Scientist: The binder covers a patch of helices and nearby loops on a MarR family transcriptional regulator from Halococcus.

The target is: MSDVVELGVSLLANLDDDELDLATAIDRLETVTSDPHTTRTILDTAEKRGIIERADGRIRVRSGGFVRFERDVVTREGEFTCRRCGASITTGYFVQFDAGEHGPFGSSCIRKVIGRR

The starting binder, 73 residues long, is: DEATESFVNRFKERLGFLIREFRRKYRESGKEEVSDKAVAKYIKDKAKSYFKGFGLDDKEKLEELLEFIEEAV

In silico complex, binder last:
């Protein structure tokens, strides 16, 4: 099992959303991997582990976890490219998962990746 | 169907970003400029992989998306 797959599964396990459509889930997993085959493996693995349920192009999140900014997000100063939108940023936000660190993001993009708010 | 249409619409919205990021990463690797043909192939292959991998079997919608990609690049 690759580190990329475990990182993607960790992202899904910690989404703030209760439910999202498949297209939205794929958009968020694009920040983890650009390979559609790997994206499918992430979703299949998460489903096998009971982290998500899939039905009719919808994804229901069952894990109950979520990212807490004060605990789970670190910031770093430097020159970064946001993994979600490609913008140049000087403050990078990184989410800390058990499977590893995911980032960098701008402050607005990290919120969109982990669910609203 | 509606799931396929939703995916196609979201893909189209992201398409400009995907094209720019592929070209940017190619340039950052120190290589010469990637051809438009190579960019189109990369994006079309990605779209096909999503259709296959997620059971989106509306062939007409796939062909519409592939033509849109060809024109956008």
């Amino acid at each position: 099992m690759s580190d990329v797959v475990e990182l993607g599964v960790s992202l899904l396990a910690n989404l703030d959303d209760d439910e999202l459509d498949l297209a939205t889930a794929i958009d968020r997993l694009e920040t983890v991997t650009s390979d559609p085959h790997t994206t499918r493996t992430i979703l299949d693995t998460a489903e096998k582990r009971g982290i998500i349920e899939r039905a009719d192009g919808r994804i229901r999140v069952r894990s109950g976890g979520f990212v807490r900014f004060e605990r789970d997000v670190v910031t770093r100063e430097g020159e970064f490219t946001c993994r979600r939108c490609g913008a140049s940023i000087t403050t990078g936000y990184f989410v800390q998962f058990d499977a590893g660190e995911h980032g960098p993001f701008g402050s607005s993009c990290i919120r969109k990746v982990i669910g609203r708010r | 169907d509606e799931a396929t249409e939703s995916f196609v619409n979201r893909f189209k919205e992201r398409l400009g970003f995907l094209i720019r990021e592929f070209r940017r990463k190619y340039r950052e690797s120190g290589k010469e400029e990637v051809s438009d043909k190579a960019v189109a192939k990369y994006i079309k292959d990605k779209a096909k992989s999503y259709f296959k991998g997620f059971g989106l079997d509306d062939k007409e919608k796939l062909e519409e998306l592939l033509e849109f990609i060809e024109e956008a690049v």

How do they meet?

Colleague: Through the binder's first two helices. All structures and binding outcomes here are computed, not measured.

Scientist: Would tyrosine in place of the binder's Lys52, in helix 2, outcompete the starting design?

Colleague: No, it would plausibly lose. Lysine only grazes the target's Arg40, and tyrosine yields no reliable pose to explain the loss.

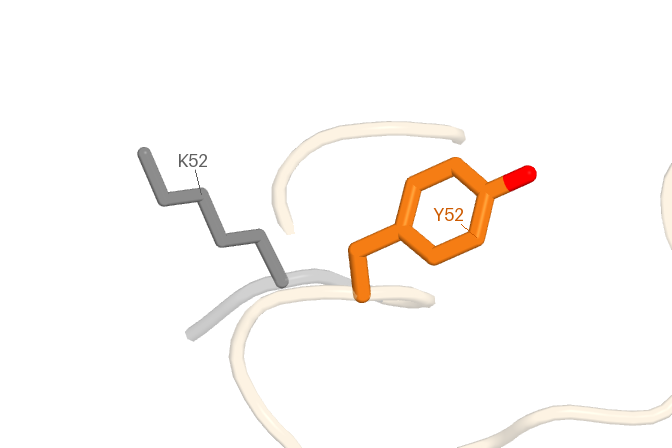
Tyrosine in place of Lys52, with no target residue close enough to draw; close-ups show old side chains gray, new ones orange and target residues blue. These views use one predicted model apiece and draw its polar contacts as dashes; a bond that most other predictions lack is treated as absent in the text.

Scientist: Does glutamate in place of neighboring Gly53 outperform the starting design?

Colleague: Yes, in the prediction, so it stays. Glycine offers only a backbone hydrogen bond to the target's Arg40. Glutamate keeps that, packs against Pro36, His37 and Arg40, hydrogen-bonds to His37 and forms a salt bridge with Arg40. Filling space with a complementary charge probably helps.

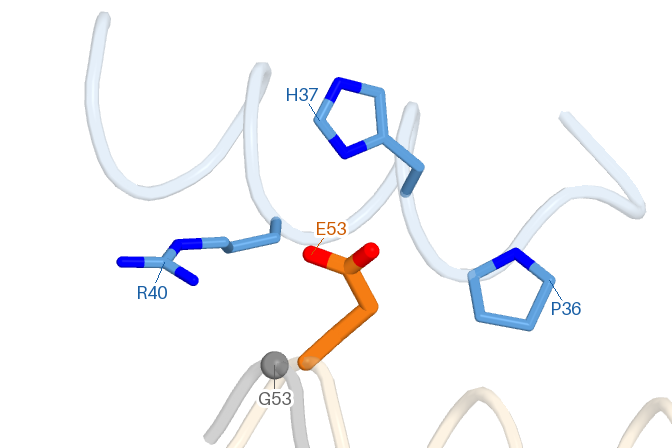
Glutamate in place of Gly53, with target Pro36, His37 and Arg40.

Scientist: Is tyrosine in place of Arg10, in helix 1, predicted to bind more strongly than the best design so far?

Colleague: Yes, much more strongly, and it carries forward. Arginine hydrogen-bonds to the target's Thr24 and pairs with Asp27. Tyrosine gives up both bonds but lies against Ala23, Ile26 and Asp27, suggesting this partly nonpolar patch prefers a ring. The binder's Arg14 also gains a hydrogen bond to the target's Arg84 backbone.

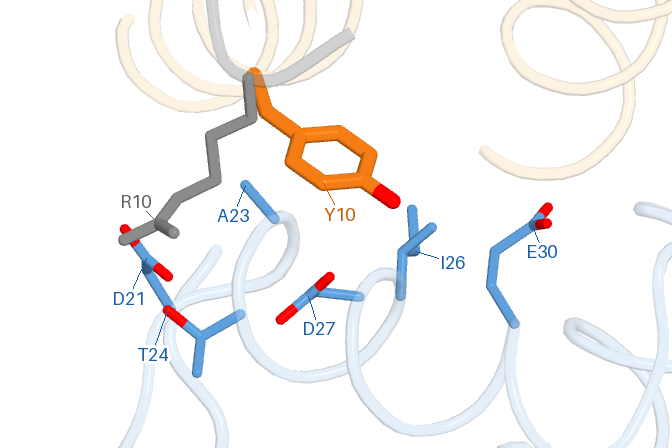
Tyrosine in place of Arg10, with target Ala23, Thr24, Ile26 and Asp27.

Scientist: With methionine in place of Phe17, in helix 1, does the binder hold on as well?

Colleague: No, its predicted hold weakens. Phenylalanine spans the target's Arg84, Cys85 and Gly86, while methionine reaches only Cys85, apparently too narrow to cover that stretch.

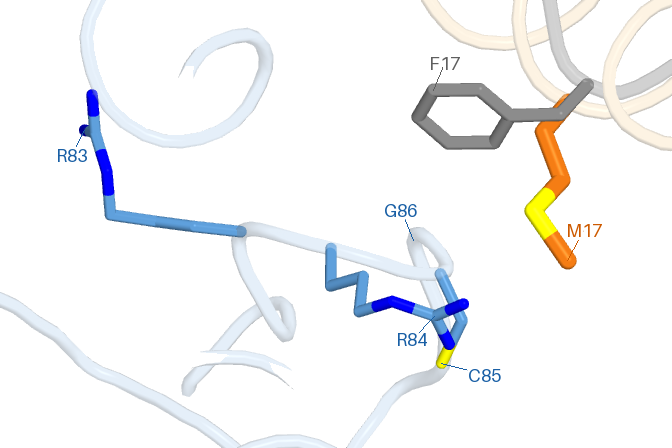
Methionine in place of Phe17, with target Arg84, Cys85 and Gly86.

Scientist: Does tyrosine in place of Arg14, in the same helix, bind less well than the best design so far?

Colleague: Yes, far less well, as modelled. Tyrosine still hydrogen-bonds to the target's Arg84 but loses the salt bridge with Asp27, so positive charge seems important here.

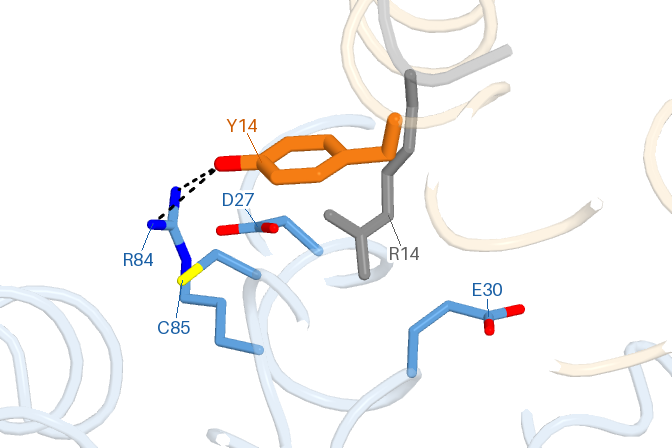
Tyrosine in place of Arg14, with target Asp27 and Arg84.

Scientist: Would phenylalanine in place of Leu18, a turn further along, outcompete the best design so far?

Colleague: Yes, plausibly, and it is kept. Leucine scarcely reaches the target's Glu30, whereas the larger ring rests against it. That may outweigh a hydrogen bond lost between binder Ser6 and target Asp21.

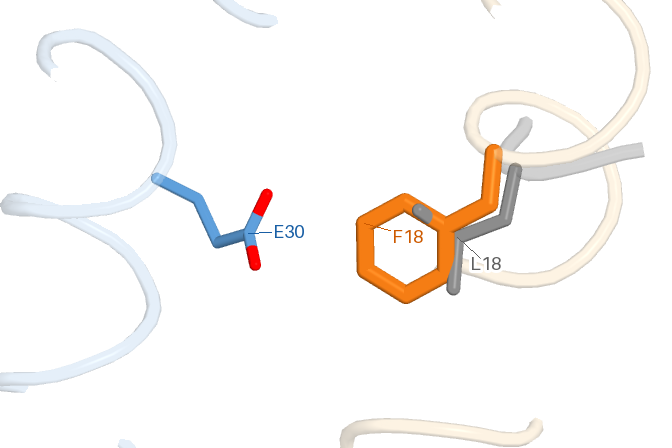
Phenylalanine in place of Leu18, with target Glu30.

Scientist: Does isoleucine in place of Phe7, early in helix 1, outperform that design?

Colleague: No, it is predicted to underperform badly. It keeps the target's Ile26 and adds Leu22, so local contacts don't explain this. Elsewhere, the binder's Glu2 and Ser6 gain contacts while Phe17, Phe18 and Lys46 lose some, hinting that the ring helps seat the binder.

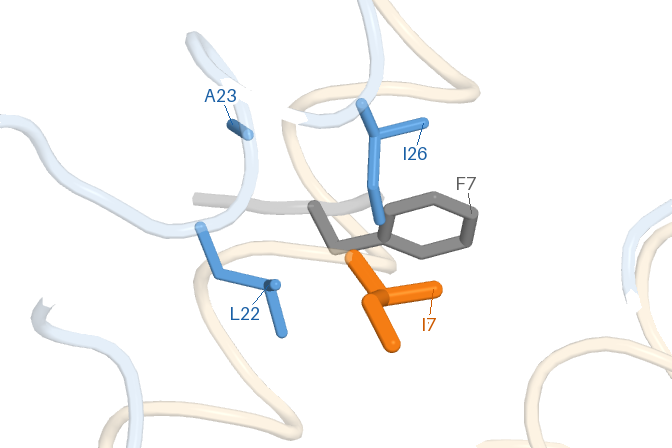
Isoleucine in place of Phe7, with target Leu22, Ala23 and Ile26.

Scientist: Is serine in place of Ala72, in helix 3, expected to bind more strongly?

Colleague: No, it appears comparable. Neither residue makes lasting contact with the target, and alanine stays.

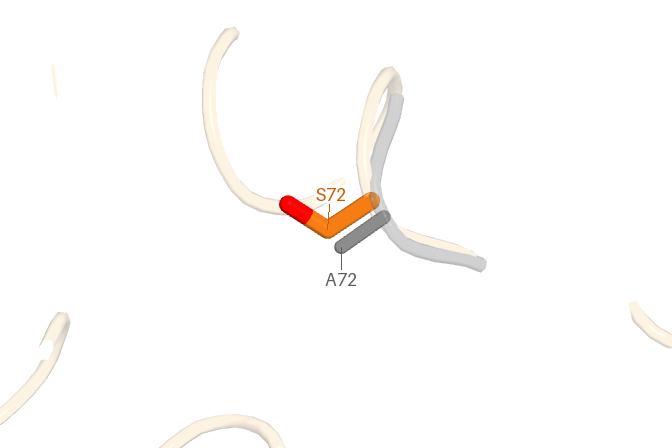
Serine in place of Ala72, with no target residue close enough to draw.

Scientist: Does the binder hold on as well with isoleucine in place of Arg14?

Colleague: No, less well in the prediction. Short and uncharged, isoleucine loses the salt bridge to the target's Asp27 and the hydrogen bond to Arg84's backbone. The binder's Glu53 also loses its backbone bond to Arg40.

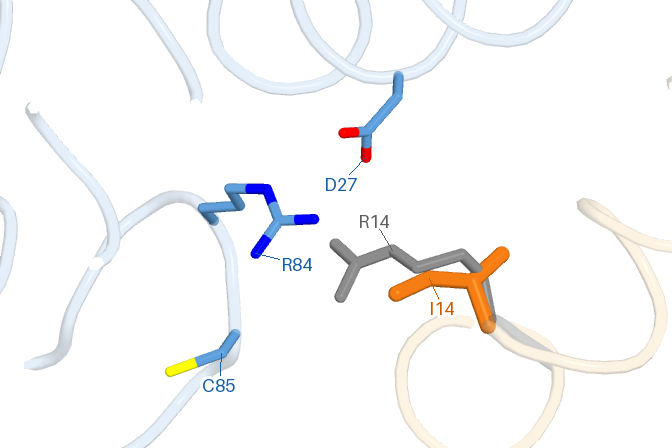
Isoleucine in place of Arg14, with target Asp27, Arg84 and Cys85.

Scientist: Does a variant with tryptophan in place of Phe17, glutamine in place of Glu53 and isoleucine in place of Phe54 bind less well?

Colleague: Yes, its computed binding is weaker. Tryptophan misses the target's Arg84, and glutamine keeps glutamate's hydrogen bonds without its charge. Phe54, in helix 2, touches the target's Leu22, Ile26, Thr39, Arg40 and Leu43, while isoleucine reaches only the first two. Reduced coverage may matter, but no single replacement can be blamed.

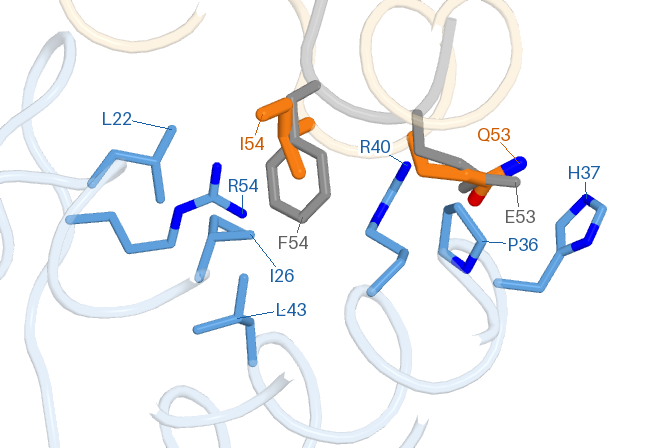
Glutamine in place of Glu53 and isoleucine in place of Phe54, with target Leu22, Ile26, Pro36, His37, Arg40 and Leu43.

Scientist: Would alanine in place of Ser49, in helix 2, outcompete the best design so far?

Colleague: Plausibly not; they look evenly matched. Both touch the target's Pro36, so the hydroxyl seems dispensable. Serine remains.

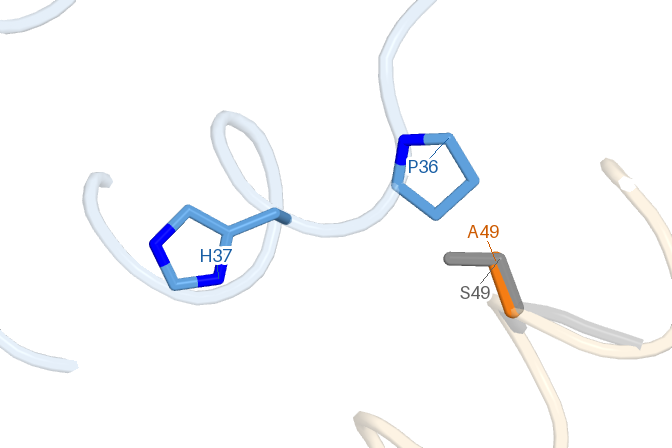
Alanine in place of Ser49, with target Pro36 and His37.

Scientist: Does tryptophan in place of Tyr10 outperform the best design so far?

Colleague: No, they are predicted to perform alike, so tyrosine stays. Tryptophan covers the same target residues, adds Glu30 and hydrogen-bonds to Asp27, but the binder's Lys46 and Glu53 each lose a contact. Either ring seems to suit.

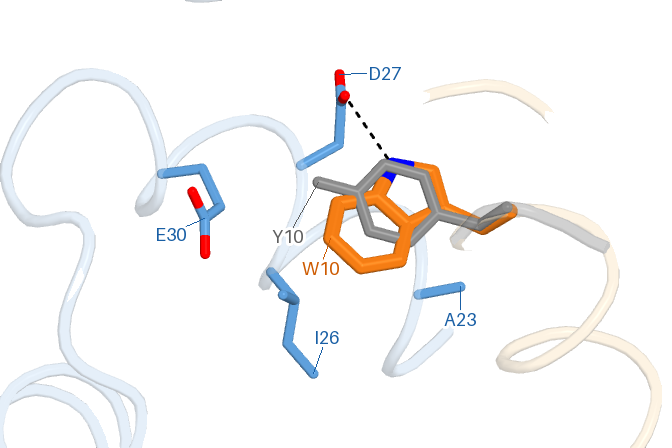
Tryptophan in place of Tyr10, with target Ala23, Ile26, Asp27 and Glu30.

Scientist: Is binding predicted to strengthen with tyrosine in place of Phe17, aspartate in place of Tyr50 and leucine in place of Phe54?

Colleague: No, it appears far weaker, with no trustworthy pose. Tyr50, in helix 2, normally lies against the target's Ile26 and Pro36 and hydrogen-bonds to Glu30. Aspartate could repel Glu30, and leucine covers less than phenylalanine, but the three effects can't be separated.

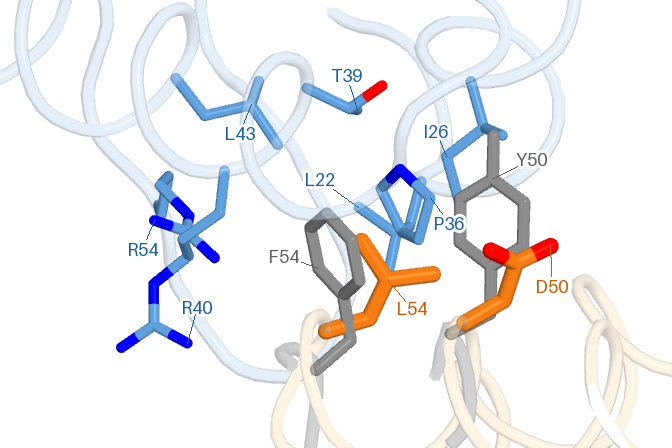
Aspartate in place of Tyr50 and leucine in place of Phe54, with target Leu22, Ile26, Pro36, Thr39, Arg40 and Leu43.

Scientist: With glutamate in place of Lys46, in helix 2, does the binder still hold on as well?

Colleague: No, its modelled hold is far weaker. Lysine pairs with the target's Glu30 and hydrogen-bonds to Ser34's backbone. Glutamate engages His37 and Arg40 instead, the binder shifts, and its Arg14 loses the bonds to Asp27 and Arg84. Reversing the charge beside Glu30 probably drives that movement.

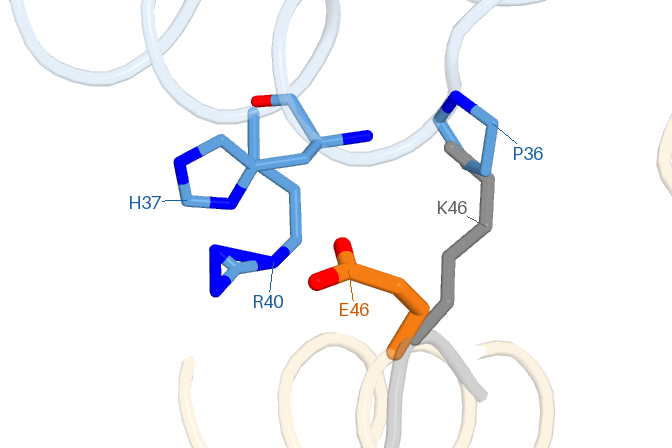
Glutamate in place of Lys46, with the old binder laid onto the new pose and target Pro36, His37 and Arg40.

Scientist: Does glutamine in place of Ala3, with lysine in place of Arg14 and arginine in place of Glu21, all in helix 1, bind less well?

Colleague: No, it is predicted to bind better, and all three carry forward. Positions 3 and 21 previously make no stable contact. Now glutamine touches the target's Leu22 and hydrogen-bonds to Gly57's backbone, while arginine touches Ser34 and binds Glu30 through a salt bridge and a hydrogen bond to its backbone. Lysine preserves the bonds to Asp27 and Arg84. The wider interface may explain the gain, though no replacement earns individual credit.

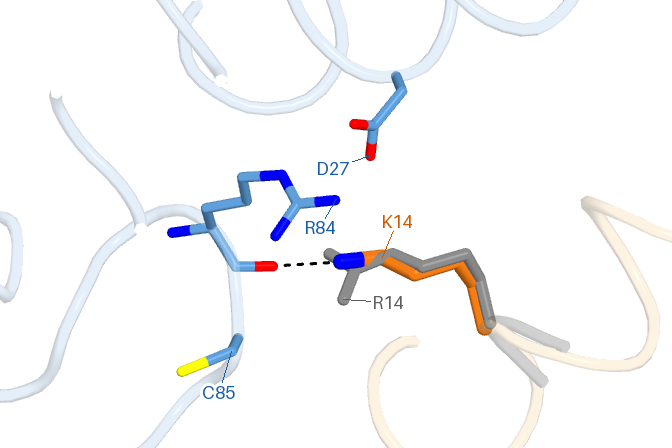
Lysine in place of Arg14, with target Asp27, Arg84 and Cys85.

Scientist: Would glutamine in place of Tyr50, glycine in place of Glu53 and methionine in place of the loop residue Leu56 outcompete that design?

Colleague: No, it would plausibly lose by a wide margin. Leu56 only brushes the target's Leu22, but Tyr50 and Glu53 both grip the region around Pro36. None of the replacements keeps a stable contact, the binder moves, and its Phe54 loses Thr39 and Arg40. Together they seem to unseat helix 2.

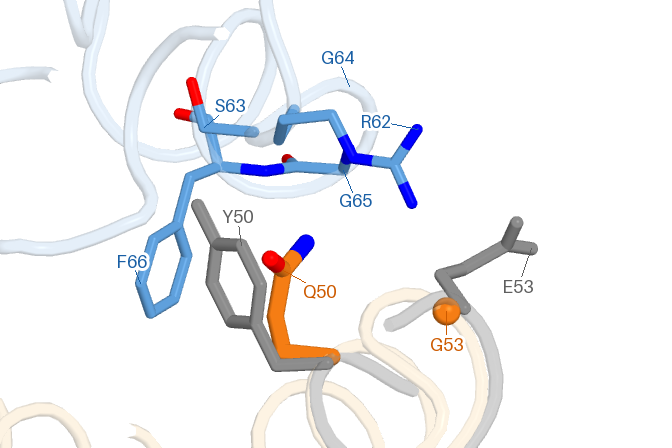
Glutamine in place of Tyr50 and glycine in place of Glu53, with the old binder laid onto the new pose and target Arg62 through Phe66.

Scientist: Which design comes out best overall?

Colleague: The one carrying Gln3, Tyr10, Lys14, Phe18, Arg21 and Glu53. It has a confidently modelled interface and far better predicted binding than the start.

Its sequence is: DEQTESFVNYFKEKLGFFIRRFRRKYRESGKEEVSDKAVAKYIKDKAKSYFKEFGLDDKEKLEELLEFIEEAV

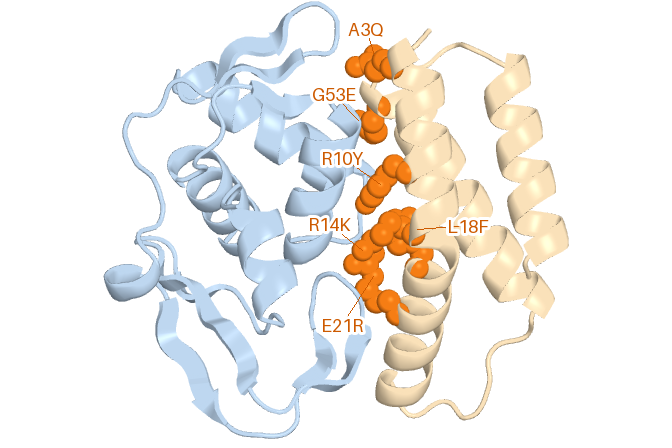
The final complex, with the target pale blue, the binder pale orange and side chains that differ from the start as orange spheres.

Scientist: So what does this target want from a binder?

Colleague: The predictions favor an aromatic center flanked by matching charges. Binder rings at 7, 10, 50 and 54 surround the target's Ile26, Phe17 covers Arg84 through Gly86, and Phe18 rests on Glu30. Positive side chains at 14 and 46 meet the target's Asp27 and Glu30, and glutamate at 53 meets His37 and Arg40. Gln3 and Arg21 extend the interface, though the evidence for them, as for 50 and 54, comes from combined replacements. Positions 49 and 72 tolerate alanine or serine.

The predictions argue against trading the rings at 7 or 17 for slimmer side chains, removing the charge at 14, reversing it at 46, or putting tyrosine at 52.